# An antibody Fv on the helical face of an archaeal DUF552 protein

The surface covered by this Fv was mainly a helix rich in basic residues, together with the hydrophobic strands beside it, on a DUF552 domain-containing protein from Archaea. All structures and outcomes here were computed rather than measured, and real binding may differ.

Target: MPSFLKRRLKPEGFGTPQPRKYIDLNEYDTGVDITATGPMVRVAEIYRYEDLRHLSDFVYNGDVLILDYTSIANDDLTLRRIISELKSIAKDVNGDVAGIGKNFLMVTPTGMKISRKKIRGTE

Starting Fv: VH: QVQLVQSGAEVKKPGASVKVSCKGSGYTFDDHWMHWVRQAPGQRLEWIGEIATFVDYRRYNQKFKGRVTLTVDISASTAYMELSSLRSEDTAVYYCARDSDVNSAVLIWGQGTLVTVSS VL: DVVMTQSPLSLPVTPGEPASISCRSSQSLVDSDGDINLNWYLQKPGQSPQLLIYGASNRASGVPDRFSGSGSGTDFTLKISRVEAEDVGVYYCMQGVSFPLTFGQGTKVEIK

Predicted starting complex, target first:
């Protein structure tokens, strides 16, 4: 199925805020960093297109999402679908999406844009 | 109001390279994919490849992989297709085409660029 | 590669009469979501191609209602209910289900 003619995925919870629950971290090891104040930068591995359903929720909730797509880097159709969907997500929140290195994509939330001009250090 | 304006016709010798430009206007350039398609005389339209302007990713028809390079200059709202090691069978009209954000992704085409490869 | 086959390749018409163009694909153009990945384009003389129909049956914005598309699976049809002089040109079907994207041979419609 070529995804270039399709620009929409209906992620779980899209357009509907989910209530946050208080979590007792002594009972759970979720890998979620609870020590931060304000928006988080989330680093996630993506293995298939459907992973965007829950990963996109981070962006809708105001976080920066960094996607490692190494496992699917050679799956051109799936990667094309993912790139198109991330662009749609970024537009929904007035954020941004860009490649930030080999096999990594960054998606930013409302109020944050990604500069394409690389700032050079000095020797 | 969307327009894709391509560079002018080119005459090349076999073994040379050609670079065709495609300037987009009337829309946000980095919101869309750009496709390249060609038509040789008496032959079908043939898809060359695509580039995601907003993340600089490229996909090529395997027939052209190794000879074609797609690039963009976002600040100039311009896409480029470069085809190397030209052969006489590469004589064709070359089109850029933008995807659409109407319900199904559809192509909006530039005016075409004639590339003639002759000895 | 998905092979797209149009017929006829040349279609002389009398203005005011209907016209029909067939497009067949070597595999189904229905994707796993049930959407049909078949588009029709018209290239008028001296112009670039323009979209007529997307998703087999949906008219693009500004396309007159005398144009209609139908079909599913591997067999598709473009119909013009009353051909007008401005409808002359080459009509192409294109599949979007599999890379590389592929086109039919084109059908040249001209006034006889």
């Amino acid at each position: 199925m070529p995804s270039f003619l399709k620009r929409r995925l209906k992620p779980e919870g899209f357009g509907t805020p989910q209530p946050r629950k208080y979590i007792d971290l002594n009972e759970y090891d979720t890998g979620v960093d609870i020590t931060a104040t304000g928006p988080m930068v989330r680093v996630a591995e993506i293995y298939r297109y459907e992973d965007l359903r829950h990963l996109s929720d981070f962006v809708y909730n105001g976080d920066v999402l960094i996607l490692d797509y190494t496992s699917i880097a050679n799956d051109d159709l799936t990667l094309r679908r993912i790139i198109s969907e991330l662009k749609s997500i970024a537009k929904d929140v007035n954020g941004d999406v860009a490649g930030i290195g080999k096999n990594f994509l960054m998606v930013t939330p409302t109020g944050m844009k990604i500069s394409r001009k690389k700032i050079r250090g000095t020797e | 109001q969307v327009q894709l304006v391509q560079s002018g016709a080119e005459v090349k010798k076999p073994g040379a390279s050609v670079k065709v430009s495609c300037k987009g206007s009337g829309y946000t350039f980095d919101d869309h994919w750009m496709h390249w398609v060609r038509q040789a005389p008496g032959q079908r339209l043939e898809w060359i490849g695509e580039i995601a302007t907003f993340v600089d990713y490229r996909r090529y028809n395997q027939k052209f992989k190794g000879r074609v390079t797609l690039t963009v200059d976002i600040s100039a709202s311009t896409a480029y297709m470069e085809l190397s090691s030209l052969r006489s069978e590469d004589t064709a009209v070359y089109y850029c085409a933008r995807d659409s954000d109407v319900n199904s992704a559809v192509l909006i085409w530039g005016q075409g660029t004639l590339v003639t490869v002759s000895s | 590669d998905v092979v797209m086959t149009q017929s006829p390749l040349s279609l002389p018409v009398t203005p005011g009469e209907p016209a029909s163009i067939s497009c067949r694909s070597s595999q189904s153009l229905v994707d796993s979501d049930g959407d049909i990945n078949l588009n029709w384009y018209l290239q008028k003389p001296g112009q670039s191609p323009q979209l007529l129909i997307y998703g087999a049956s949906n008219r693009a914005s500004g396309v007159p209602d005398r144009f209609s598309g139908s079909g599913s699976g591997t067999d598709f049809t473009l119909k013009i209910s009353r051909v007008e002089a401005e409808d002359v040109g080459v009509y192409y079907c294109m599949q979007g289900v599999s890379f590389p994207l592929t086109f039919g041979q084109g059908t040249k419609v001209e006034i006889k």

Numbering is sequential along each chain, not by an antibody scheme. Binder residues carry VH or VL, and unlabelled residues belong to the target. Each mutant was made from the incumbent, the best design up to that point, and compared with it.

In the starting model, VH Trp33 and VH Glu50 met Arg80, VH Asp31 paired with Lys87 and Lys91, and CDR-H2 covered Ile83. Three VL aspartates gathered around Lys6.

## CDR-H2 and the first loop of each chain

The first mutant combined VH p.His32Tyr/p.Tyr57Phe with VL p.Ile36Thr. Of the old residues, only VH Tyr57 had a steady partner, Ile83. The predicted effect was a tighter hold on the target, and this became the incumbent. VH Phe57 lay against both Leu79 and Ile83, VL Thr36 grazed Met1, and VH Tyr32 made no lasting contact. VH Asp99 gained a salt bridge to Arg80, although VH Arg59 also came near that like charge. Shedding a hydroxyl plausibly suited the aliphatic patch, but no mutation was tested alone.

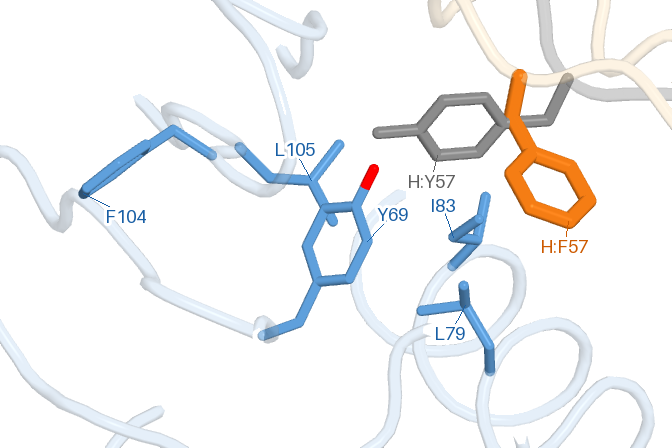
VH p.Tyr57Phe near Tyr69, Leu79 and Ile83, with the old side chain gray, the new one orange and target residues blue. Dashes in these pictures mark polar contacts in a single prediction; the text follows the consensus of the predictions, so the two can differ.

Next came VH p.Asp31Val with VL p.Asp31Met. The VH aspartate had bridged Lys87 and Lys91, while the VL one now rested on Pro2. On a first look, the pair seemed to hurt predicted binding badly, and it was dropped. The model could not place the Fv reliably, so the loss of charge pairing with the lysines is only a likely cause.

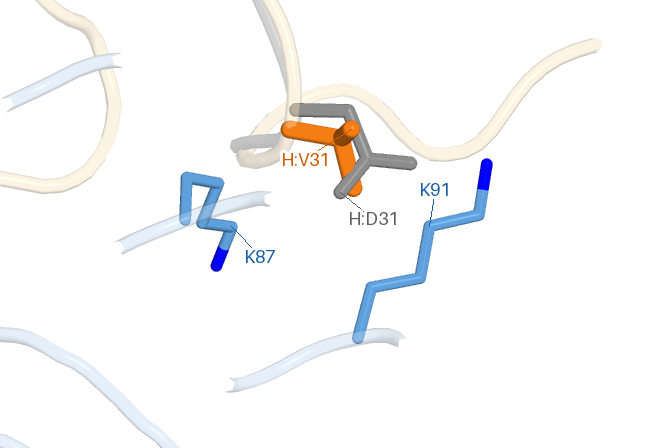
VH p.Asp31Val beside Lys87 and Lys91.

## The loops along the helix

VH p.Ser100Leu/p.Val102Ser/p.Ser104Thr arrived with VL p.Asn37Tyr. VH Ser100 and VH Val102 had no stable contacts, VH Ser104 skimmed Arg80, and VL Asn37 brushed Met1 and Pro2. Computed affinity improved, and all four were carried forward. In a shifted pose, VH Thr104 packed against Arg80, and VL Tyr37 and VL Asp31 against Leu77. VH Ser102 just reached Arg80 and Ser84, while VH Leu100 found no partner. Arg80 also gained a hydrogen bond with VH His35 and a backbone one with VH Asn103. Fuller enclosure of Arg80 and Leu77 probably explained the gain.

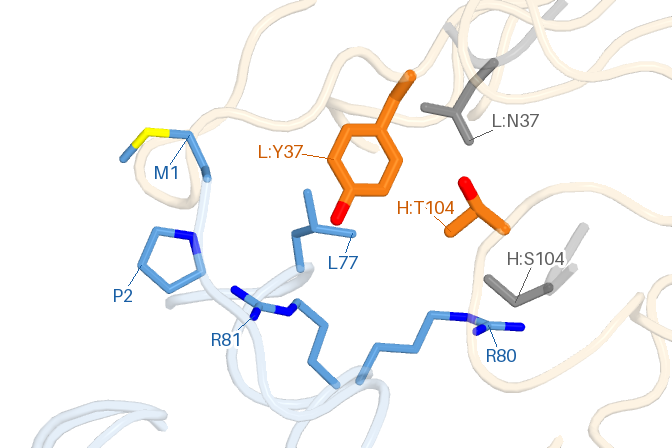
VH p.Ser104Thr and VL p.Asn37Tyr with Met1, Pro2, Leu77, Arg80 and Arg81.

VH p.Asp31Trp/p.Trp33Tyr/p.Phe54Leu replaced the partner of the two lysines, the indole that covered Arg80 and Ile83 and hydrogen-bonded to Ser84, and the ring lying on Ile83 and Lys87. In terms of predicted binding, this mutant was impaired, and the incumbent stayed. The Fv sat differently: VH Trp31 spread over Lys87, Ala90, Lys91 and Val97, VH Tyr33 touched Arg80 and bonded to Asp76, and VH Leu54 reached from Ile83 to the strands. The new packing apparently did not repay the lost salt bridges and Ser84 bond.

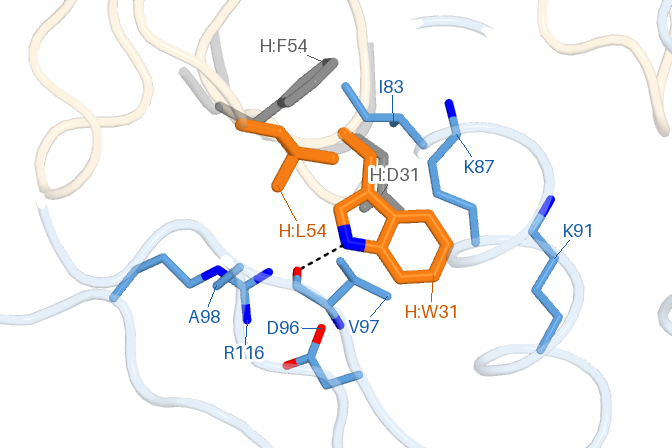
VH p.Asp31Trp/p.Phe54Leu near Ile83, Lys87, Lys91 and Val97, with the old binder laid onto the new pose.

VH p.Asn103Ser with VL p.Val97Leu altered an asparagine that made a backbone hydrogen bond to Arg80 and a valine at the fringe of Leu77. The modelled mutant engaged the target about as strongly as the incumbent did, and was not kept. Both contacts persisted, as one might expect of a backbone bond and a glancing touch. VL Asp31 came off Leu77 and VL Asp33 stopped packing against Arg81, at no evident net cost.

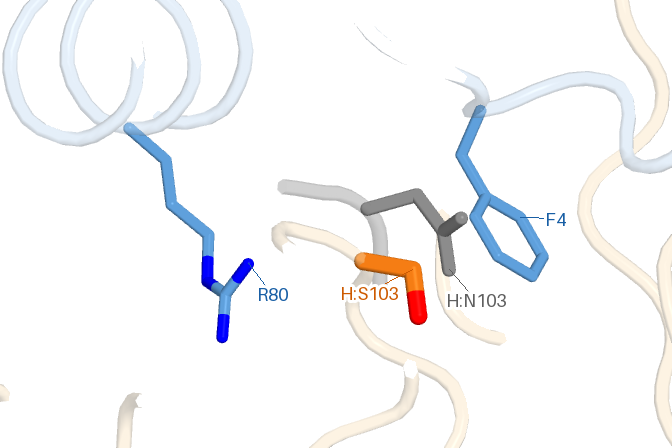
VH p.Asn103Ser with Phe4 and Arg80.

## Around Arg80 and Asp76

In VH p.Glu50Tyr/p.Arg59Lys, the old glutamate had formed a salt bridge with Arg80, and the old arginine had held Asp76 by both side chain and backbone. In this model, the pair appeared to leave the Fv far worse at binding, and it was discarded. VH Lys59 kept the Asp76 salt bridge, but VH Tyr50 hardly reached Arg80. The pose shifted, Arg80 lost its bonds to VH His35 and VH Asp99, and VH Trp33 let go of Ser84. Extra packing by VH Phe54 and VL Phe99 seemingly could not replace this polar network.

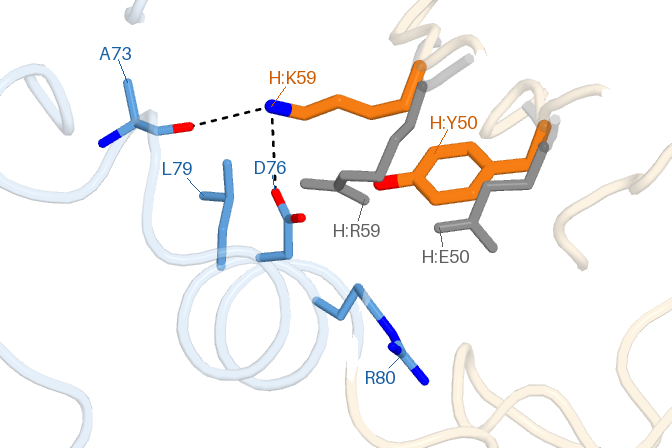
VH p.Glu50Tyr/p.Arg59Lys near Asp76, Leu79 and Arg80.

VH p.Asn103Asp/p.Val106Met changed the asparagine bonded to Arg80 and a valine with no steady contact. The computed hold on the target was tighter, making this the incumbent. VH Asp103 kept the backbone bond, and VH Met106 had no regular partner either. VL Asp31 and VL Asp33 lost their packing on Leu77 and Arg81, and VL Asp33 approached the like charge of target Glu50. These contacts did not explain the gain, though an added negative charge near a basic helix may have helped.

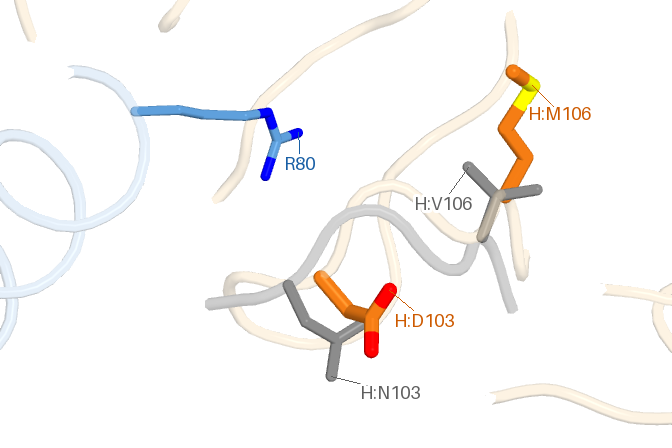
VH p.Asn103Asp/p.Val106Met with Arg80.

VH p.Trp33Asp/p.Arg59His exchanged the indole over Arg80, Ile83 and Ser84 and the arginine on Asp76. The prediction suggested severe harm to binding, so the incumbent stood. No dependable pose emerged. Presumably aspartate could not supply the indole's broad surface, despite its complementary charge, and histidine lacked arginine's reach.

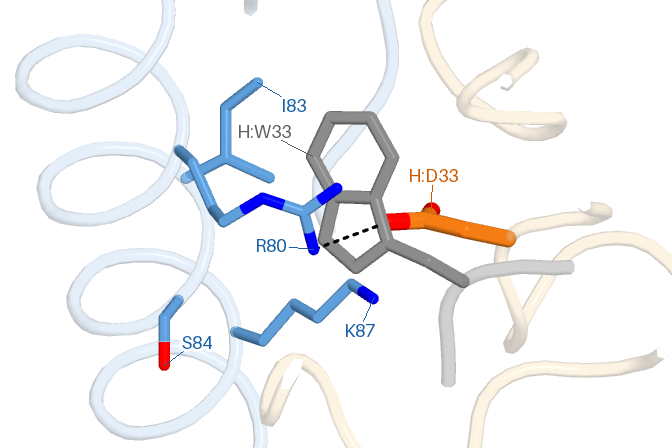
VH p.Trp33Asp beside Arg80, Ile83, Ser84 and Lys87.

VH p.Ser102Val/p.Thr104Ser restored two starting residues, replacing a serine that lightly touched Arg80 and Ser84 and a threonine packed against Arg80. Predicted affinity was compromised, and the reversion was not adopted. VH Val102 had no steady contact, VH Ser104 only skimmed Arg80, and VH Asp103 lost its backbone bond. This supported a role for the pair in the earlier gain, perhaps because the branched threonine steadied the loop against the arginine.

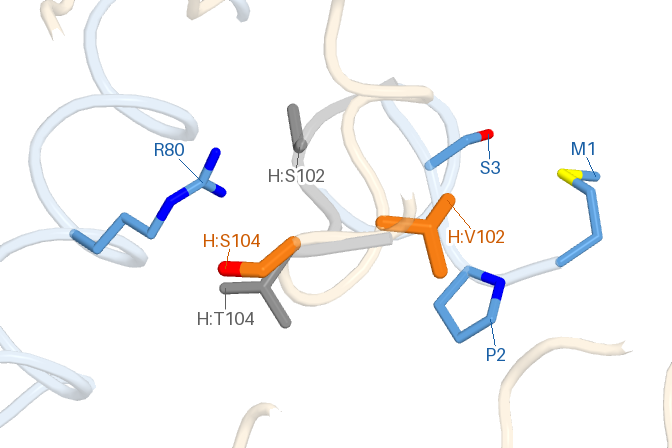
VH p.Ser102Val/p.Thr104Ser with Met1, Pro2, Ser3 and Arg80, the old binder laid onto the new pose.

## The VH footprint from Arg80 to the strands

VH p.Asp30Gln/p.Trp33Gln/p.Val55Ile/p.Thr104Trp involved all three VH loops. The aspartate had paired with Lys87, the valine had sat on Val97 and Ala98, and the tryptophan and threonine had both packed against Arg80. Modelled binding was greatly impaired, and the mutant was set aside. With no trustworthy pose, losing the indole and crowding Arg80 were only suspects, and the conservative isoleucine could not be judged.

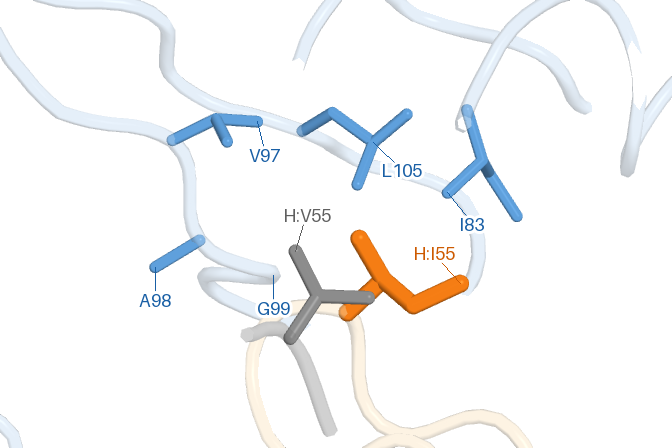
VH p.Val55Ile near Ile83, Val97, Ala98 and Leu105.

VH p.Trp33Arg/p.Ala52Arg/p.Arg59Lys/p.Asp103Tyr replaced the same indole, an alanine just touching Ile83, the arginine on Asp76 and the aspartate bonded to Arg80. This mutant was predicted to engage the target far less strongly than the incumbent, which remained. Its placement was uncertain, but adding two arginines and removing an acid opposite a basic helix probably caused repulsion.

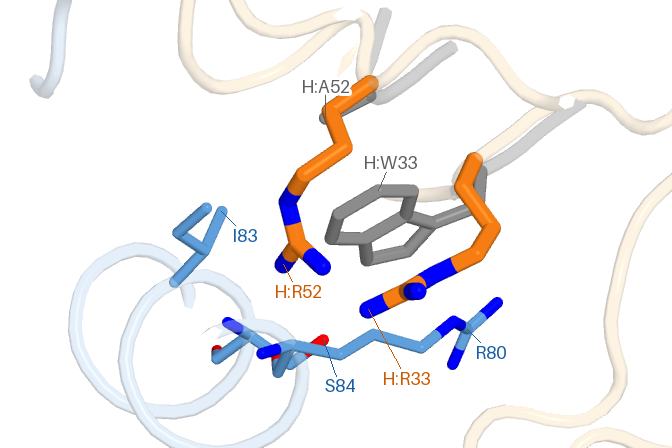
VH p.Trp33Arg/p.Ala52Arg near Arg80, Ile83 and Ser84, with the mutant laid onto the earlier design's pose.

In VH p.Asp31Thr/p.Trp33Asp/p.Phe54Tyr/p.Val55Ser, the outgoing residues had together covered Arg80, Ile83, Ser84, both helix lysines, Val97 and Ala98. The model made the Fv appear much worse at binding, and nothing was kept. It offered no convincing pose, possibly because the salt bridges to the lysines and much of the hydrophobic cover were disturbed at once.

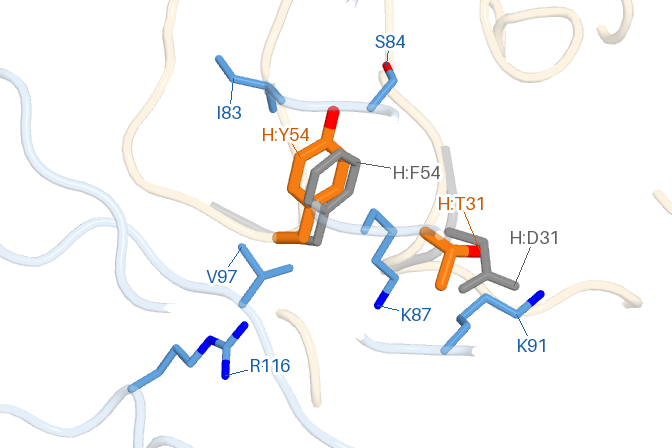
VH p.Asp31Thr/p.Phe54Tyr near Ile83, Lys87, Lys91 and Arg116, with the mutant laid onto the earlier design's pose.

## The Leu77 and Leu79 end of the helix

VH p.Phe57Leu/p.Thr104Gln changed the ring on Leu79 and Ile83 and the threonine on Arg80. The expected hold on the target was much looser, and the incumbent was retained. Yet VH Leu57 kept both partners, VH Gln104 and VH Ser102 added hydrogen bonds to Arg80, and VH Phe54 reached Val97. VL Tyr37 did leave Leu77, but the contacts did not readily account for so large a drop.

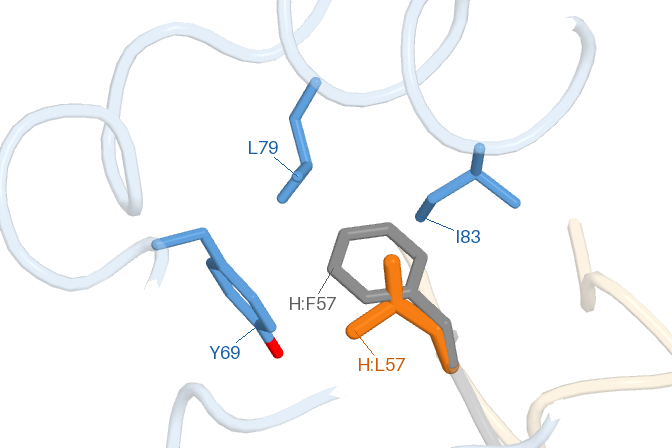
VH p.Phe57Leu with Tyr69, Leu79 and Ile83.

VH p.Asp30Tyr/p.Asp103Gly came with VL p.Gly96Arg/p.Phe99Trp. The aspartates had engaged Lys87 and Arg80, VL Gly96 had grazed Leu77, and VL Phe99 had rested on Asp76 and Leu77. The set seemed to hurt computed binding severely and was dropped. No pose was reliable enough to read. Lost acids, a more flexible CDR-H3 and added bulk at Leu77 could each have contributed.

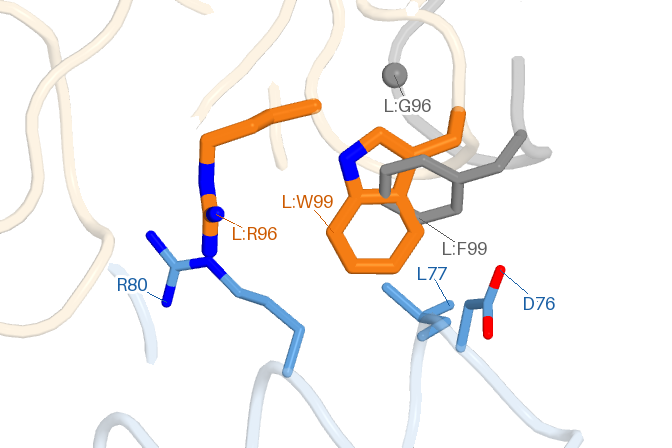
VL p.Gly96Arg/p.Phe99Trp beside Asp76, Leu77 and Arg80.

VH p.Trp33Phe with VL p.Tyr37Arg replaced the indole on Arg80, Ile83 and Ser84 and the tyrosine on Leu77. Predicted affinity was heavily compromised, leaving the incumbent in place. VH Phe33 still covered Arg80 and Ile83 but had no donor for Ser84. VL Arg37 still touched Leu77 but brought its charge close to Arg81. Either defect, or both, may have been responsible.

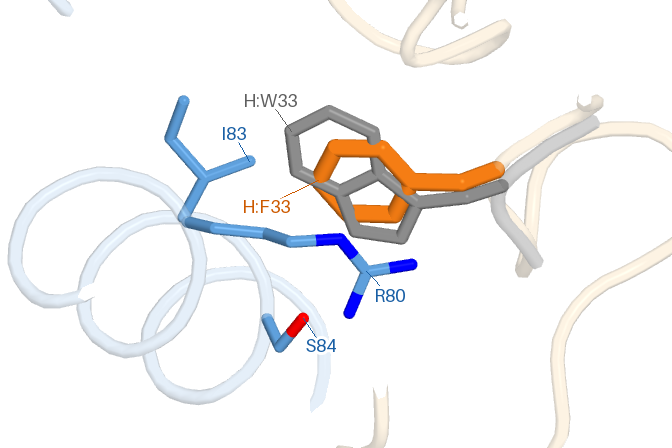
VH p.Trp33Phe with Arg80, Ile83 and Ser84.

## The whole interface

The best design carried VH p.His32Tyr/p.Tyr57Phe/p.Ser100Leu/p.Val102Ser/p.Asn103Asp/p.Ser104Thr/p.Val106Met and VL p.Ile36Thr/p.Asn37Tyr. It was predicted to bind far better than the starting Fv, with moderate confidence in the interface.

Final Fv: VH: QVQLVQSGAEVKKPGASVKVSCKGSGYTFDDYWMHWVRQAPGQRLEWIGEIATFVDFRRYNQKFKGRVTLTVDISASTAYMELSSLRSEDTAVYYCARDLDSDTAMLIWGQGTLVTVSS VL: DVVMTQSPLSLPVTPGEPASISCRSSQSLVDSDGDTYLNWYLQKPGQSPQLLIYGASNRASGVPDRFSGSGSGTDFTLKISRVEAEDVGVYYCMQGVSFPLTFGQGTKVEIK

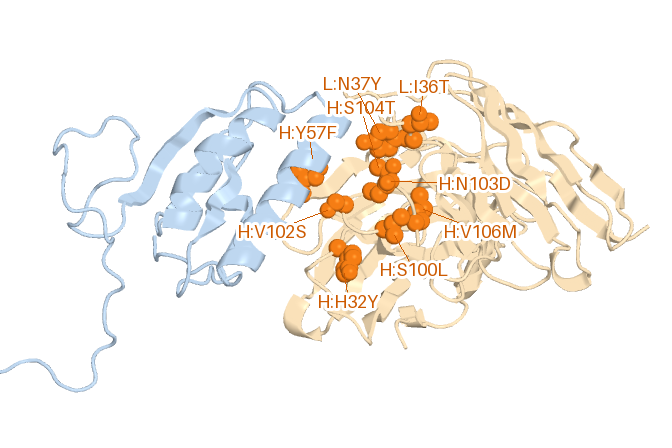
The final complex, with the target pale blue, the binder pale orange and side chains that differ from the start as orange spheres.

The predictions favored acids facing the basic helix: VH Asp30 and VH Asp31 at the lysines, VH Glu50, VH Asp99 and VH Asp103 around Arg80, and VL Asp33 at Arg81. VH Arg59 supplied the opposite charge for Asp76. They also favored aromatic cover for the helix's aliphatic residues, from VH Phe54 and VH Phe57 around Ile83 and from VL Tyr37 and VL Phe99 on Leu77, with VH Val55 on the strand and the compact VH Ser102 and VH Thr104 beside Arg80.

At the centre, VH Trp33 offered both broad packing and a hydrogen bond. Every mutant lacking it fared worse in the model, though each carried other mutations too. On that evidence, the predictions favored keeping the indole, preserving the salt bridges, and avoiding new positive charge or much extra bulk near Arg80 and Arg81.